# Side-chain replacements in an antibody Fv against an Okeania DUF4926 protein

The site on this DUF4926 domain-containing protein, from an unclassified Okeania, poses a mixed chemical problem. Its helices and connecting loop place hydrophobic side chains beside polar and acidic ones, so a binder must cover greasy surface without stranding charges or hydrogen-bonding groups. All structures and binding effects described here are computed predictions, not measurements.

Target sequence: MPYITSIEQIGLEKGEQIGIVKSSKESIITVLETRFENVPTNIVDAVNQIDNIKSLKQLTKTAVLIDYLESFADLLPHK

Starting Fv: VH: EVQLQQSGTVLARPGASVKMSCEASGYLSTDVEMHWVKQRPGQGLEWIGAIDPDTGDTSYIQKFKGKAKLTAVTSTTSVYMELSSLTNEDSAVYYCTLLIIKPGTTYWGQGTLVTVSA VL: EIVLTQSPVTLSVTPGDSVSLSCRASRDLKVRFHWFQQTSHESPRLLIKYVFFLDSGIPSRFSGSGSGTDFTLSINSVETEDFGMYFCQQDSELPWTFGGGTKLEIK

A model of the two together, with the target as the first chain:
């Protein structure tokens, strides 16, 4: 197997993106729980619905720096 | 829906005083502050001060101490700002802004134009 | 008090151009930094809250970036309704302070 085919390359890139999204969501939740102790399930659910990697990175930085959990919740998408 | 309604345009002479109002509605939080901001054409935005409408506690930037006086009506969401000893420098649009401390959201009134002319 | 320094003072552009506006703070604001738009005869309108996040109803051509003391507002493909004044604001501490503004005007 000398090189990755186009189909294999697409599969590896999708797997990496899924891993980044999952890891980002977990990191956000971990930071919020560490800082604020109890994170309501509606906030956890809203974070888990975000798939945009740029948004998740911005939310990760914000989860570390924001002063109130309510302020963080206000940044999450609504239905 | 949160709404802030400010009183109408004021035309005043130098040396007079003006009292303007801001009434906020459509929110449930009791942990709020009413902030006031001045805008002269070409001068940008300048914070004046704030009042806690429940306690009456106020804070002012030094420039506006003695110039601006913030008061609140007990049991209402109405806040007043009085400007005294008016000069041409006081001609501006004055905005009230409601801060709901958690989640830190602000809402702006439509502004009150004050024109000071001889 | 915290000083916010905006640049440039004026940007003259043609609709369709992409632009960036800068705001620099005299102290670390963490994420207590926001961008406002003011078109003629209206009160300031919140565009971007907490450095990065579009306020409700704000088009996706607007974006915010930066950290700590250096912040940028970007407009991808300026539209005619975007011309007006842009202000940065900090609410990390009282007094609130604002940048001097950047005027976005048609070339």

Numbering is sequential along each chain. Binder residues are labelled VH or VL; all others belong to the target.

Initially, VH Lys102 and VH Pro103 in CDR-H3 lie along Tyr68, Glu70, Ser71 and Asp74. VL CDR-L1 and CDR-L2 cover Gln58, Leu59, Thr62, Leu65, Ile66 and Leu75, while VL Arg32 and VL Lys49 form salt bridges with Asp67 and Asp74, respectively. This design is the first running best.

## VH p.Ile101Phe, VH p.Thr105Ile and VL p.Phe52Thr

Against the running best, this mutant loses heavily on predicted affinity. Originally, VH Ile101 grazes Tyr68, VH Thr105 grazes Asp74 and VL Phe52 rests on Gln58. The mutant has no reliable pose, so crowding in CDR-H3 cannot be distinguished from loss of the CDR-L2 ring.

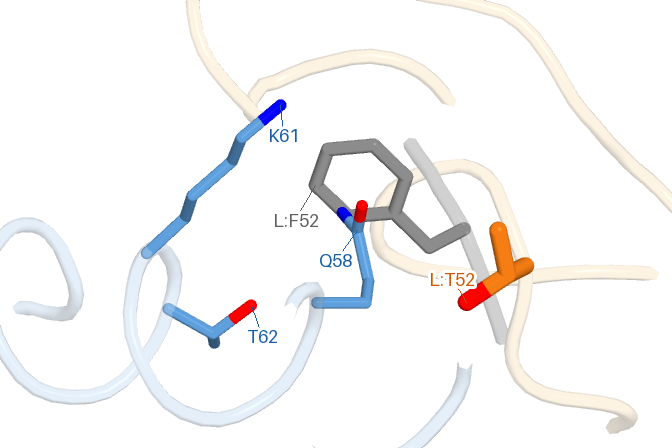
VL p.Phe52Thr near Gln58, Lys61 and Thr62, with the old side chain gray, the new one orange and target residues blue. Only one of the repeated predictions is pictured each time, with dashes for its possible hydrogen bonds; the description keeps to bonds found in a majority of the models.

## VH p.Pro103Leu and VL p.Arg32Lys

It seems from the prediction that this mutant binds more strongly than the running best. VH Leu103 keeps proline's contact with Glu70 but gives up Asp74 and the backbone hydrogen bond to Ser71. Neighbouring VH Lys102 now bonds to Ser71 through its own backbone, perhaps because removing proline lets the loop resettle. VL Lys32 preserves the Asp67 salt bridge, while VL Val31 loses Ile66. Neither replacement is isolated, and both carry forward.

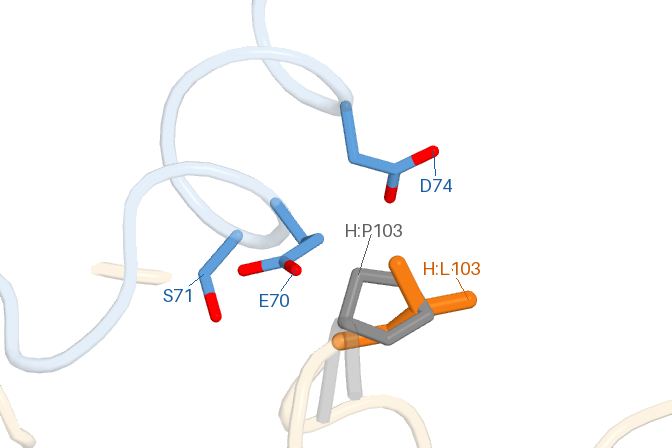
VH p.Pro103Leu beside Glu70, Ser71 and Asp74.

## VH p.Lys102Gly, VL p.Lys32Asp and VL p.Lys49Gly

Should the binder carry these replacements, its affinity is expected to fall sharply. No dependable pose emerges. The glycines remove the side chain lying on Tyr68 and Glu70 and the framework salt bridge to Asp74, while aspartate puts negative charge where Asp67 had a positive partner. Electrostatic mismatch is a plausible cause.

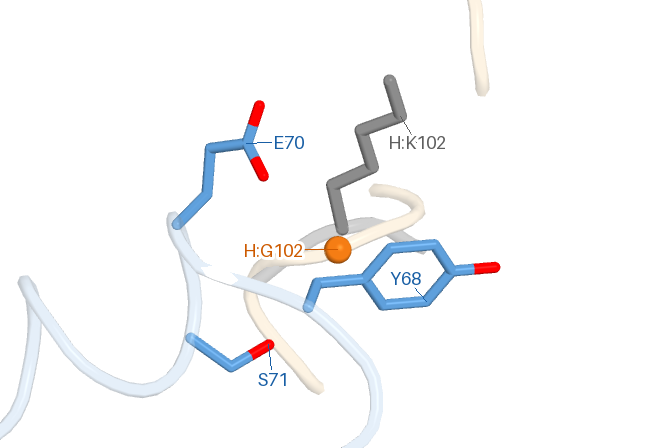
VH p.Lys102Gly, overlaid on the earlier design's pose, near Tyr68, Glu70 and Ser71.

## VL p.Phe53Trp

Predicted binding with this replacement worsens. VL Phe53 nestles among Gln58, Leu59, Thr62 and Leu75. Tryptophan keeps these neighbours and hydrogen-bonds to Thr62, and VH Leu103 gains contact with Asp74. The contacts do not explain the loss, although the larger indole may fit less comfortably.

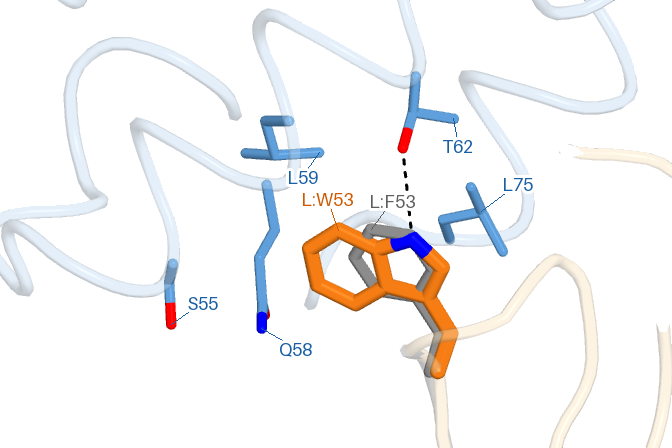
VL p.Phe53Trp among Gln58, Leu59, Thr62 and Leu75.

## VL p.Val31Ser and VL p.Tyr50His

Against the running best, this mutant loses badly on computed affinity. VL Ser31 still touches Leu65, but VL His50 keeps only Leu75 of the tyrosine's Ile66 and Leu75 contacts. Both new side chains are smaller and more polar, and probably cover this hydrophobic patch poorly.

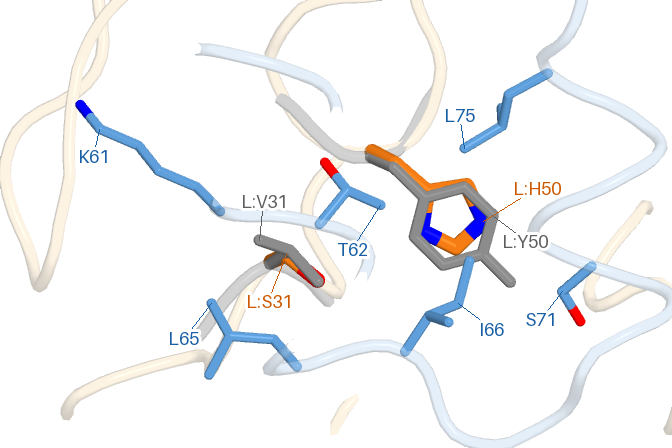
VL p.Tyr50His and VL p.Val31Ser near Leu65, Ile66 and Leu75.

## VL p.Val31Ile, VL p.Phe53Tyr and VL p.Ser92Leu

This mutant appears, as modelled, to bind more strongly than the running best. VL Ile31 extends valine's contact with Leu65 to Lys61, Thr62 and Ile66. VL Tyr53 retains the ring's packing on Leu59, Thr62 and Leu75 and adds hydrogen bonds to Thr62 and the Gln58 backbone. VL position 92, in CDR-L3, makes no lasting contact before or after, while VH Leu103 picks up Asp74. Fuller packing and a well-placed hydroxyl may both contribute. All three replacements carry forward.

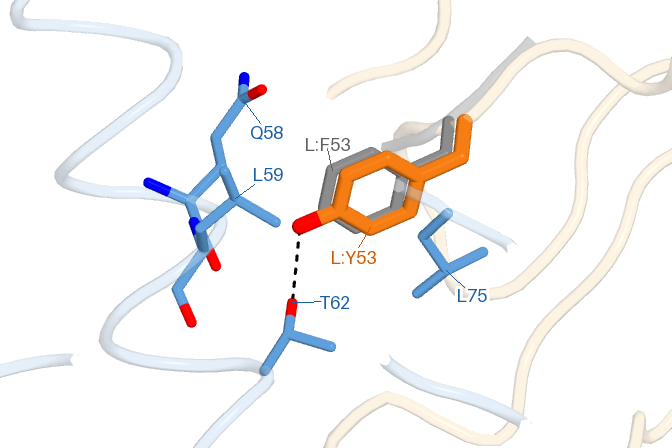
VL p.Phe53Tyr among Gln58, Leu59, Thr62 and Leu75.

## VH p.Lys102Asn, VL p.Ile31Asn and VL p.Tyr50Leu

Should the binder carry this set, its predicted affinity will drop steeply. The mutant cannot be placed with confidence. It loses the charge of VH Lys102, which pairs with Glu70 in the running best, puts an amide where VL Ile31 meets Leu65 and Ile66, and removes the ring spanning Ile66 and Leu75. Any of these could be responsible.

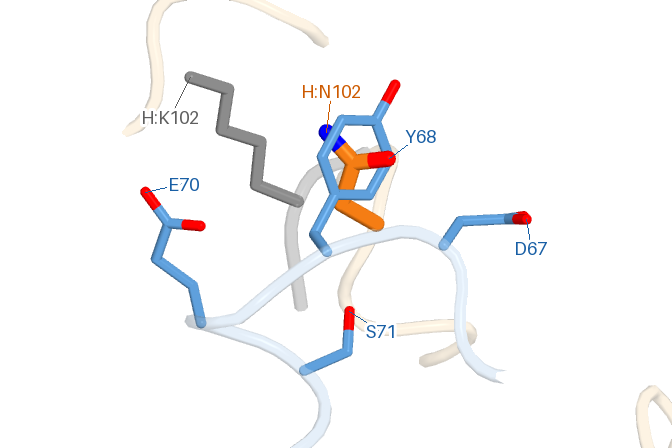
VH p.Lys102Asn, overlaid on the earlier design's pose, near Tyr68, Glu70 and Ser71.

## VL p.Ile31Trp and VL p.Phe52Tyr

Modelled binding with this pair worsens greatly, and the pose becomes uncertain. VL Ile31 already fits against Lys61, Thr62, Leu65 and Ile66, so an indole may be too bulky. The hydroxyl added to the ring that rests on Gln58 cannot be excluded as a cause.

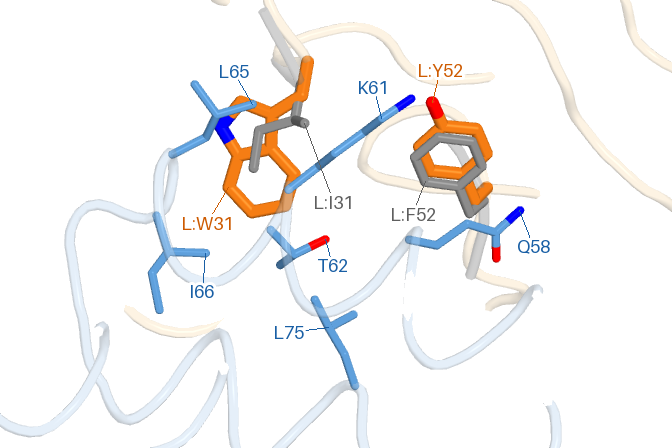
VL p.Ile31Trp and VL p.Phe52Tyr near Gln58, Thr62, Leu65 and Ile66.

## VH p.Ile101Val

Against the running best, this mutant ties on predicted affinity. Valine lies against Tyr68 as isoleucine now does, although VH Leu103 loses Asp74. The extra carbon of isoleucine seems to add little. The running best is unchanged.

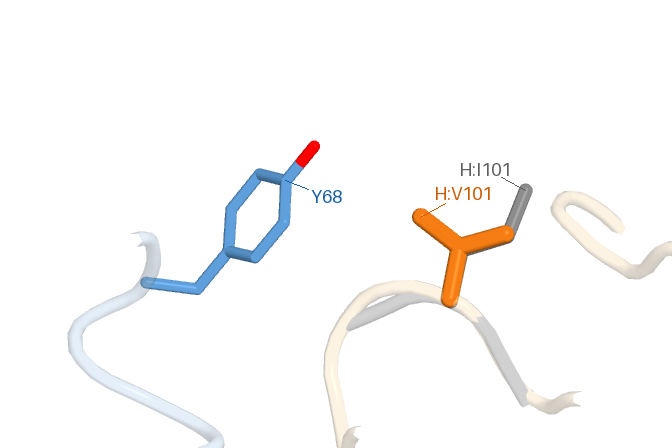
VH p.Ile101Val beside Tyr68.

## VH p.Lys102Arg, VH p.Gly104Glu and VL p.Tyr53Arg

It seems from the model that this mutant binds far less strongly than the running best. No credible pose is found. Arginine keeps the charge at VH position 102, but glutamate adds bulk and acid where glycine skims Ser71, close to the target's carboxylates. VL Arg53 substitutes a flexible cation for the ring against Leu59 and Leu75. The effects cannot be separated.

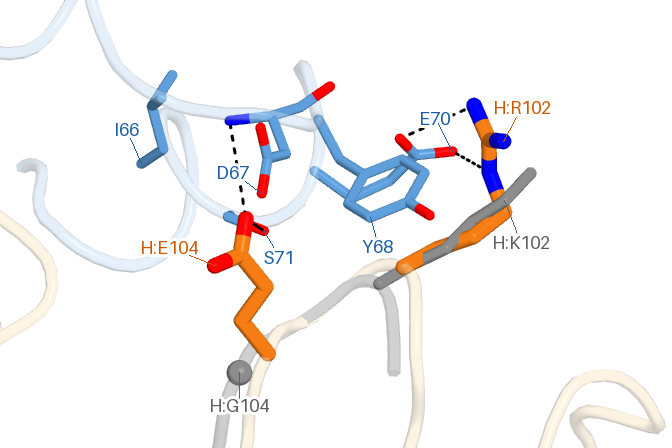
VH p.Lys102Arg and VH p.Gly104Glu near Tyr68, Glu70 and Ser71.

## VH p.Thr105Arg

Should the binder carry this replacement, its affinity is predicted to rise. Like threonine, arginine only brushes Asp74. Elsewhere, the salt bridge from VH Lys102 to Glu70 disappears, as do the contacts of VH Leu103 with Asp74 and VL Ile31 with Lys61. The contacts therefore do not explain the gain, though longer-range attraction to the acidic surface might. The replacement carries forward.

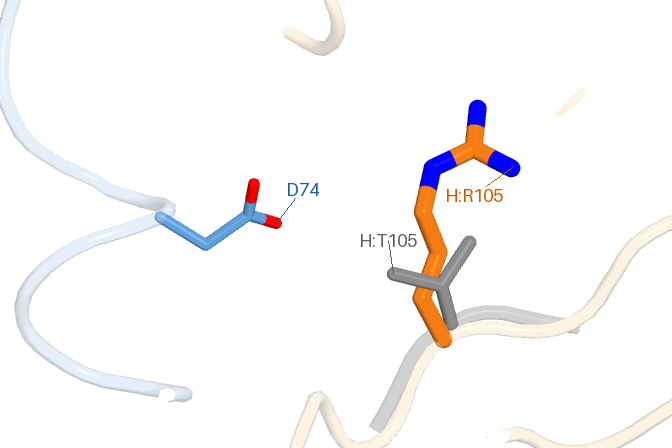
VH p.Thr105Arg near Asp74.

## VH p.Ile101Val alongside VH Arg105

Computed binding with this replacement holds. Valine again preserves the Tyr68 contact, and this time VH Leu103 gains Asp74. That contact thus comes and goes without a clear effect on the outcome. The running best keeps isoleucine.

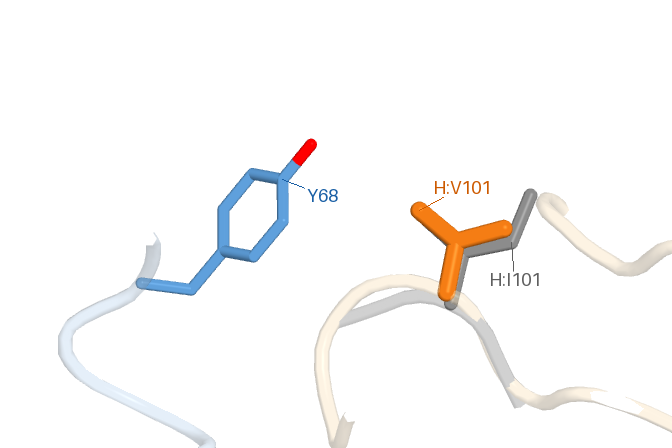
VH p.Ile101Val next to Tyr68.

## VH p.Ile101Trp, VL p.Ile31Trp and VL p.Phe52Ala

Against the running best, this mutant loses by a wide margin on predicted affinity. Its pose is unresolved. Indoles replace the compact side chains against Tyr68 and against Thr62, Leu65 and Ile66, while alanine removes the ring on Gln58. Overcrowding would fit both mutants carrying VL Trp31, but each also alters VL Phe52.

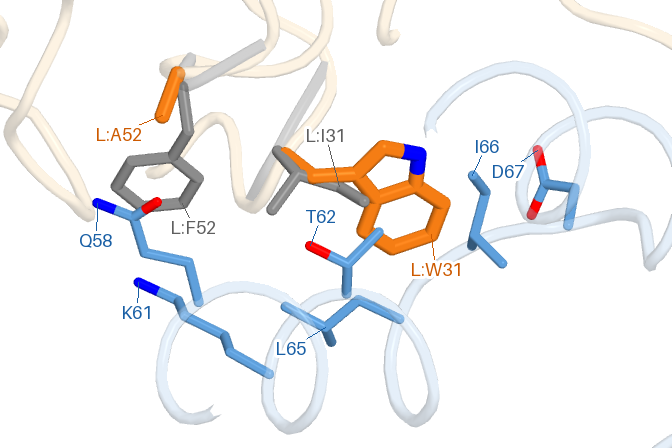
VL p.Ile31Trp and VL p.Phe52Ala, overlaid on the earlier design's pose, near Gln58, Thr62, Leu65 and Ile66.

## VH p.Ile101Val, VL p.Val51Ile and VL p.Tyr53His

This mutant appears in the prediction to bind about as strongly as the running best. VH Val101 keeps Tyr68, and VL position 51 has no persistent contact either way. VL His53 retains the packing and the Thr62 hydrogen bond, but lacks tyrosine's bonds to the backbone of Gln58 and, by now, Leu59. VL Lys30 loses Leu65. A new salt bridge from VH Arg105 to Asp74 and contact between VL Phe52 and Lys61 may compensate. The replacements are not retained.

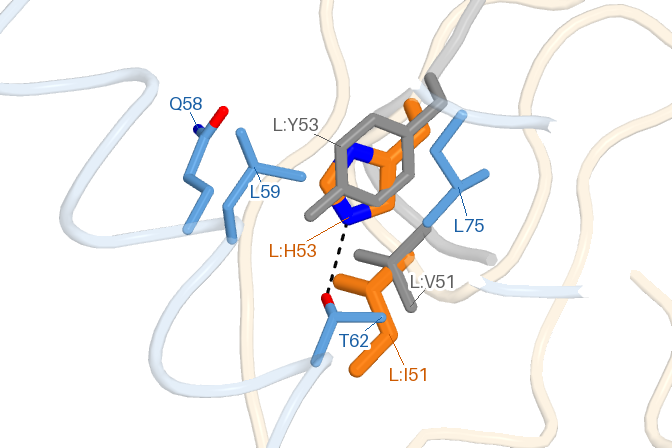
VL p.Tyr53His and VL p.Val51Ile near Gln58, Leu59, Thr62 and Leu75.

## VH p.Lys102Met and VL p.Tyr53Arg

Should the binder carry this pair, its computed affinity will fall substantially. No trustworthy pose remains. Methionine offers similar length for Tyr68 but no charge near Glu70, and arginine again displaces the ring against Leu59, Thr62 and Leu75. Both mutants with VL Arg53 also change VH Lys102, so the cause stays ambiguous.

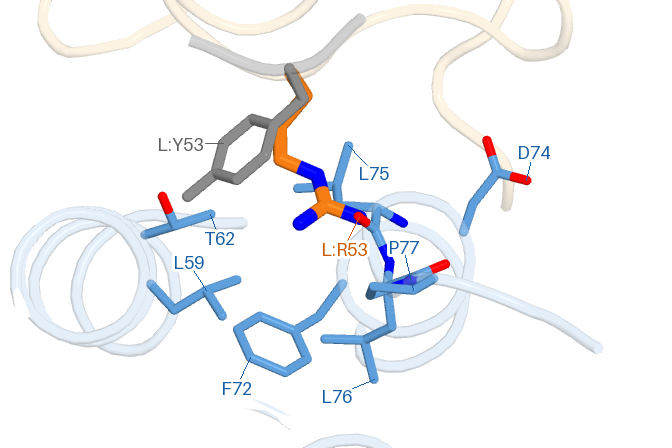
VL p.Tyr53Arg, overlaid on the earlier design's pose, near Leu59, Thr62 and Leu75.

## VH p.Leu103Glu, VH p.Gly104Thr and VL p.Tyr50Asn

Predicted binding with these replacements worsens. VH Glu103 exchanges leucine's packing on Glu70 for a like charge near Asp74. VH Thr104, like glycine, scarcely meets Ser71. VL Asn50 keeps Leu75 but loses Ile66, as histidine does. Repulsion and reduced hydrophobic cover are both plausible causes.

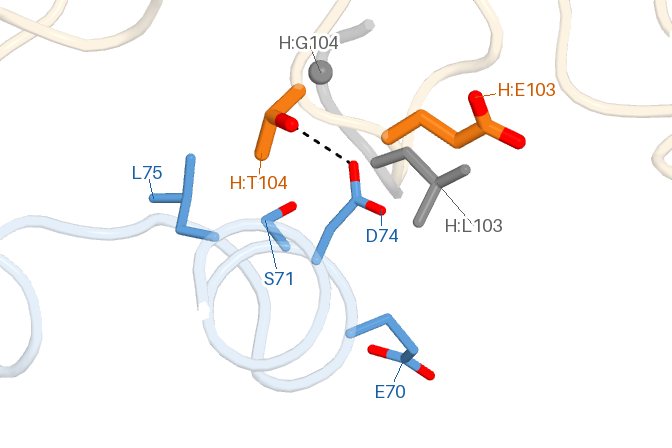
VH p.Leu103Glu and VH p.Gly104Thr near Glu70, Ser71 and Asp74.

## The overall best design

The best design carries VH p.Pro103Leu and p.Thr105Arg with VL p.Val31Ile, p.Arg32Lys, p.Phe53Tyr and p.Ser92Leu. Its predicted binding is far better than that of the starting Fv, and its interface is modelled with confidence.

Final Fv: VH: EVQLQQSGTVLARPGASVKMSCEASGYLSTDVEMHWVKQRPGQGLEWIGAIDPDTGDTSYIQKFKGKAKLTAVTSTTSVYMELSSLTNEDSAVYYCTLLIIKLGRTYWGQGTLVTVSA VL: EIVLTQSPVTLSVTPGDSVSLSCRASRDLKIKFHWFQQTSHESPRLLIKYVFYLDSGIPSRFSGSGSGTDFTLSINSVETEDFGMYFCQQDLELPWTFGGGTKLEIK

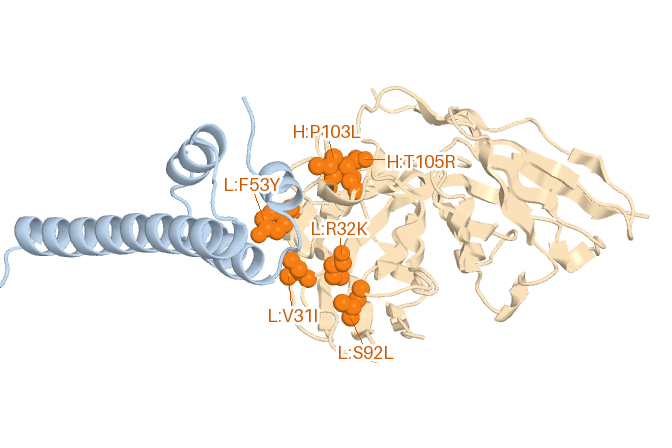
The final complex, with the target pale blue, the binder pale orange and side chains that differ from the start as orange spheres.

## What the target wants from a binder

On the hydrophobic surface, the predictions favor a medium-sized aliphatic side chain at VL Ile31 against Thr62, Leu65 and Ile66, with VL Tyr50 spanning Ile66 and Leu75 and VL Phe52 on Gln58. VL position 53 suits a single aromatic ring that can hydrogen-bond to Thr62: tyrosine, or histidine in one combination.

Near the acids, they favor positive charge: VL Lys32 at Asp67, VL Lys49 at Asp74 and VH Arg105 nearby. VH Lys102 lies on Tyr68 and Glu70 and bonds to Ser71 through its backbone, flanked by VH Leu103 and either isoleucine or valine at VH position 101.

The predictions disfavor tryptophan at VL position 53. On weaker evidence, drawn from combined replacements, they also disfavor acids facing the target's carboxylates, loss of VH Lys102 or VL Tyr50, arginine at VL position 53, and polar or very bulky side chains at VL position 31.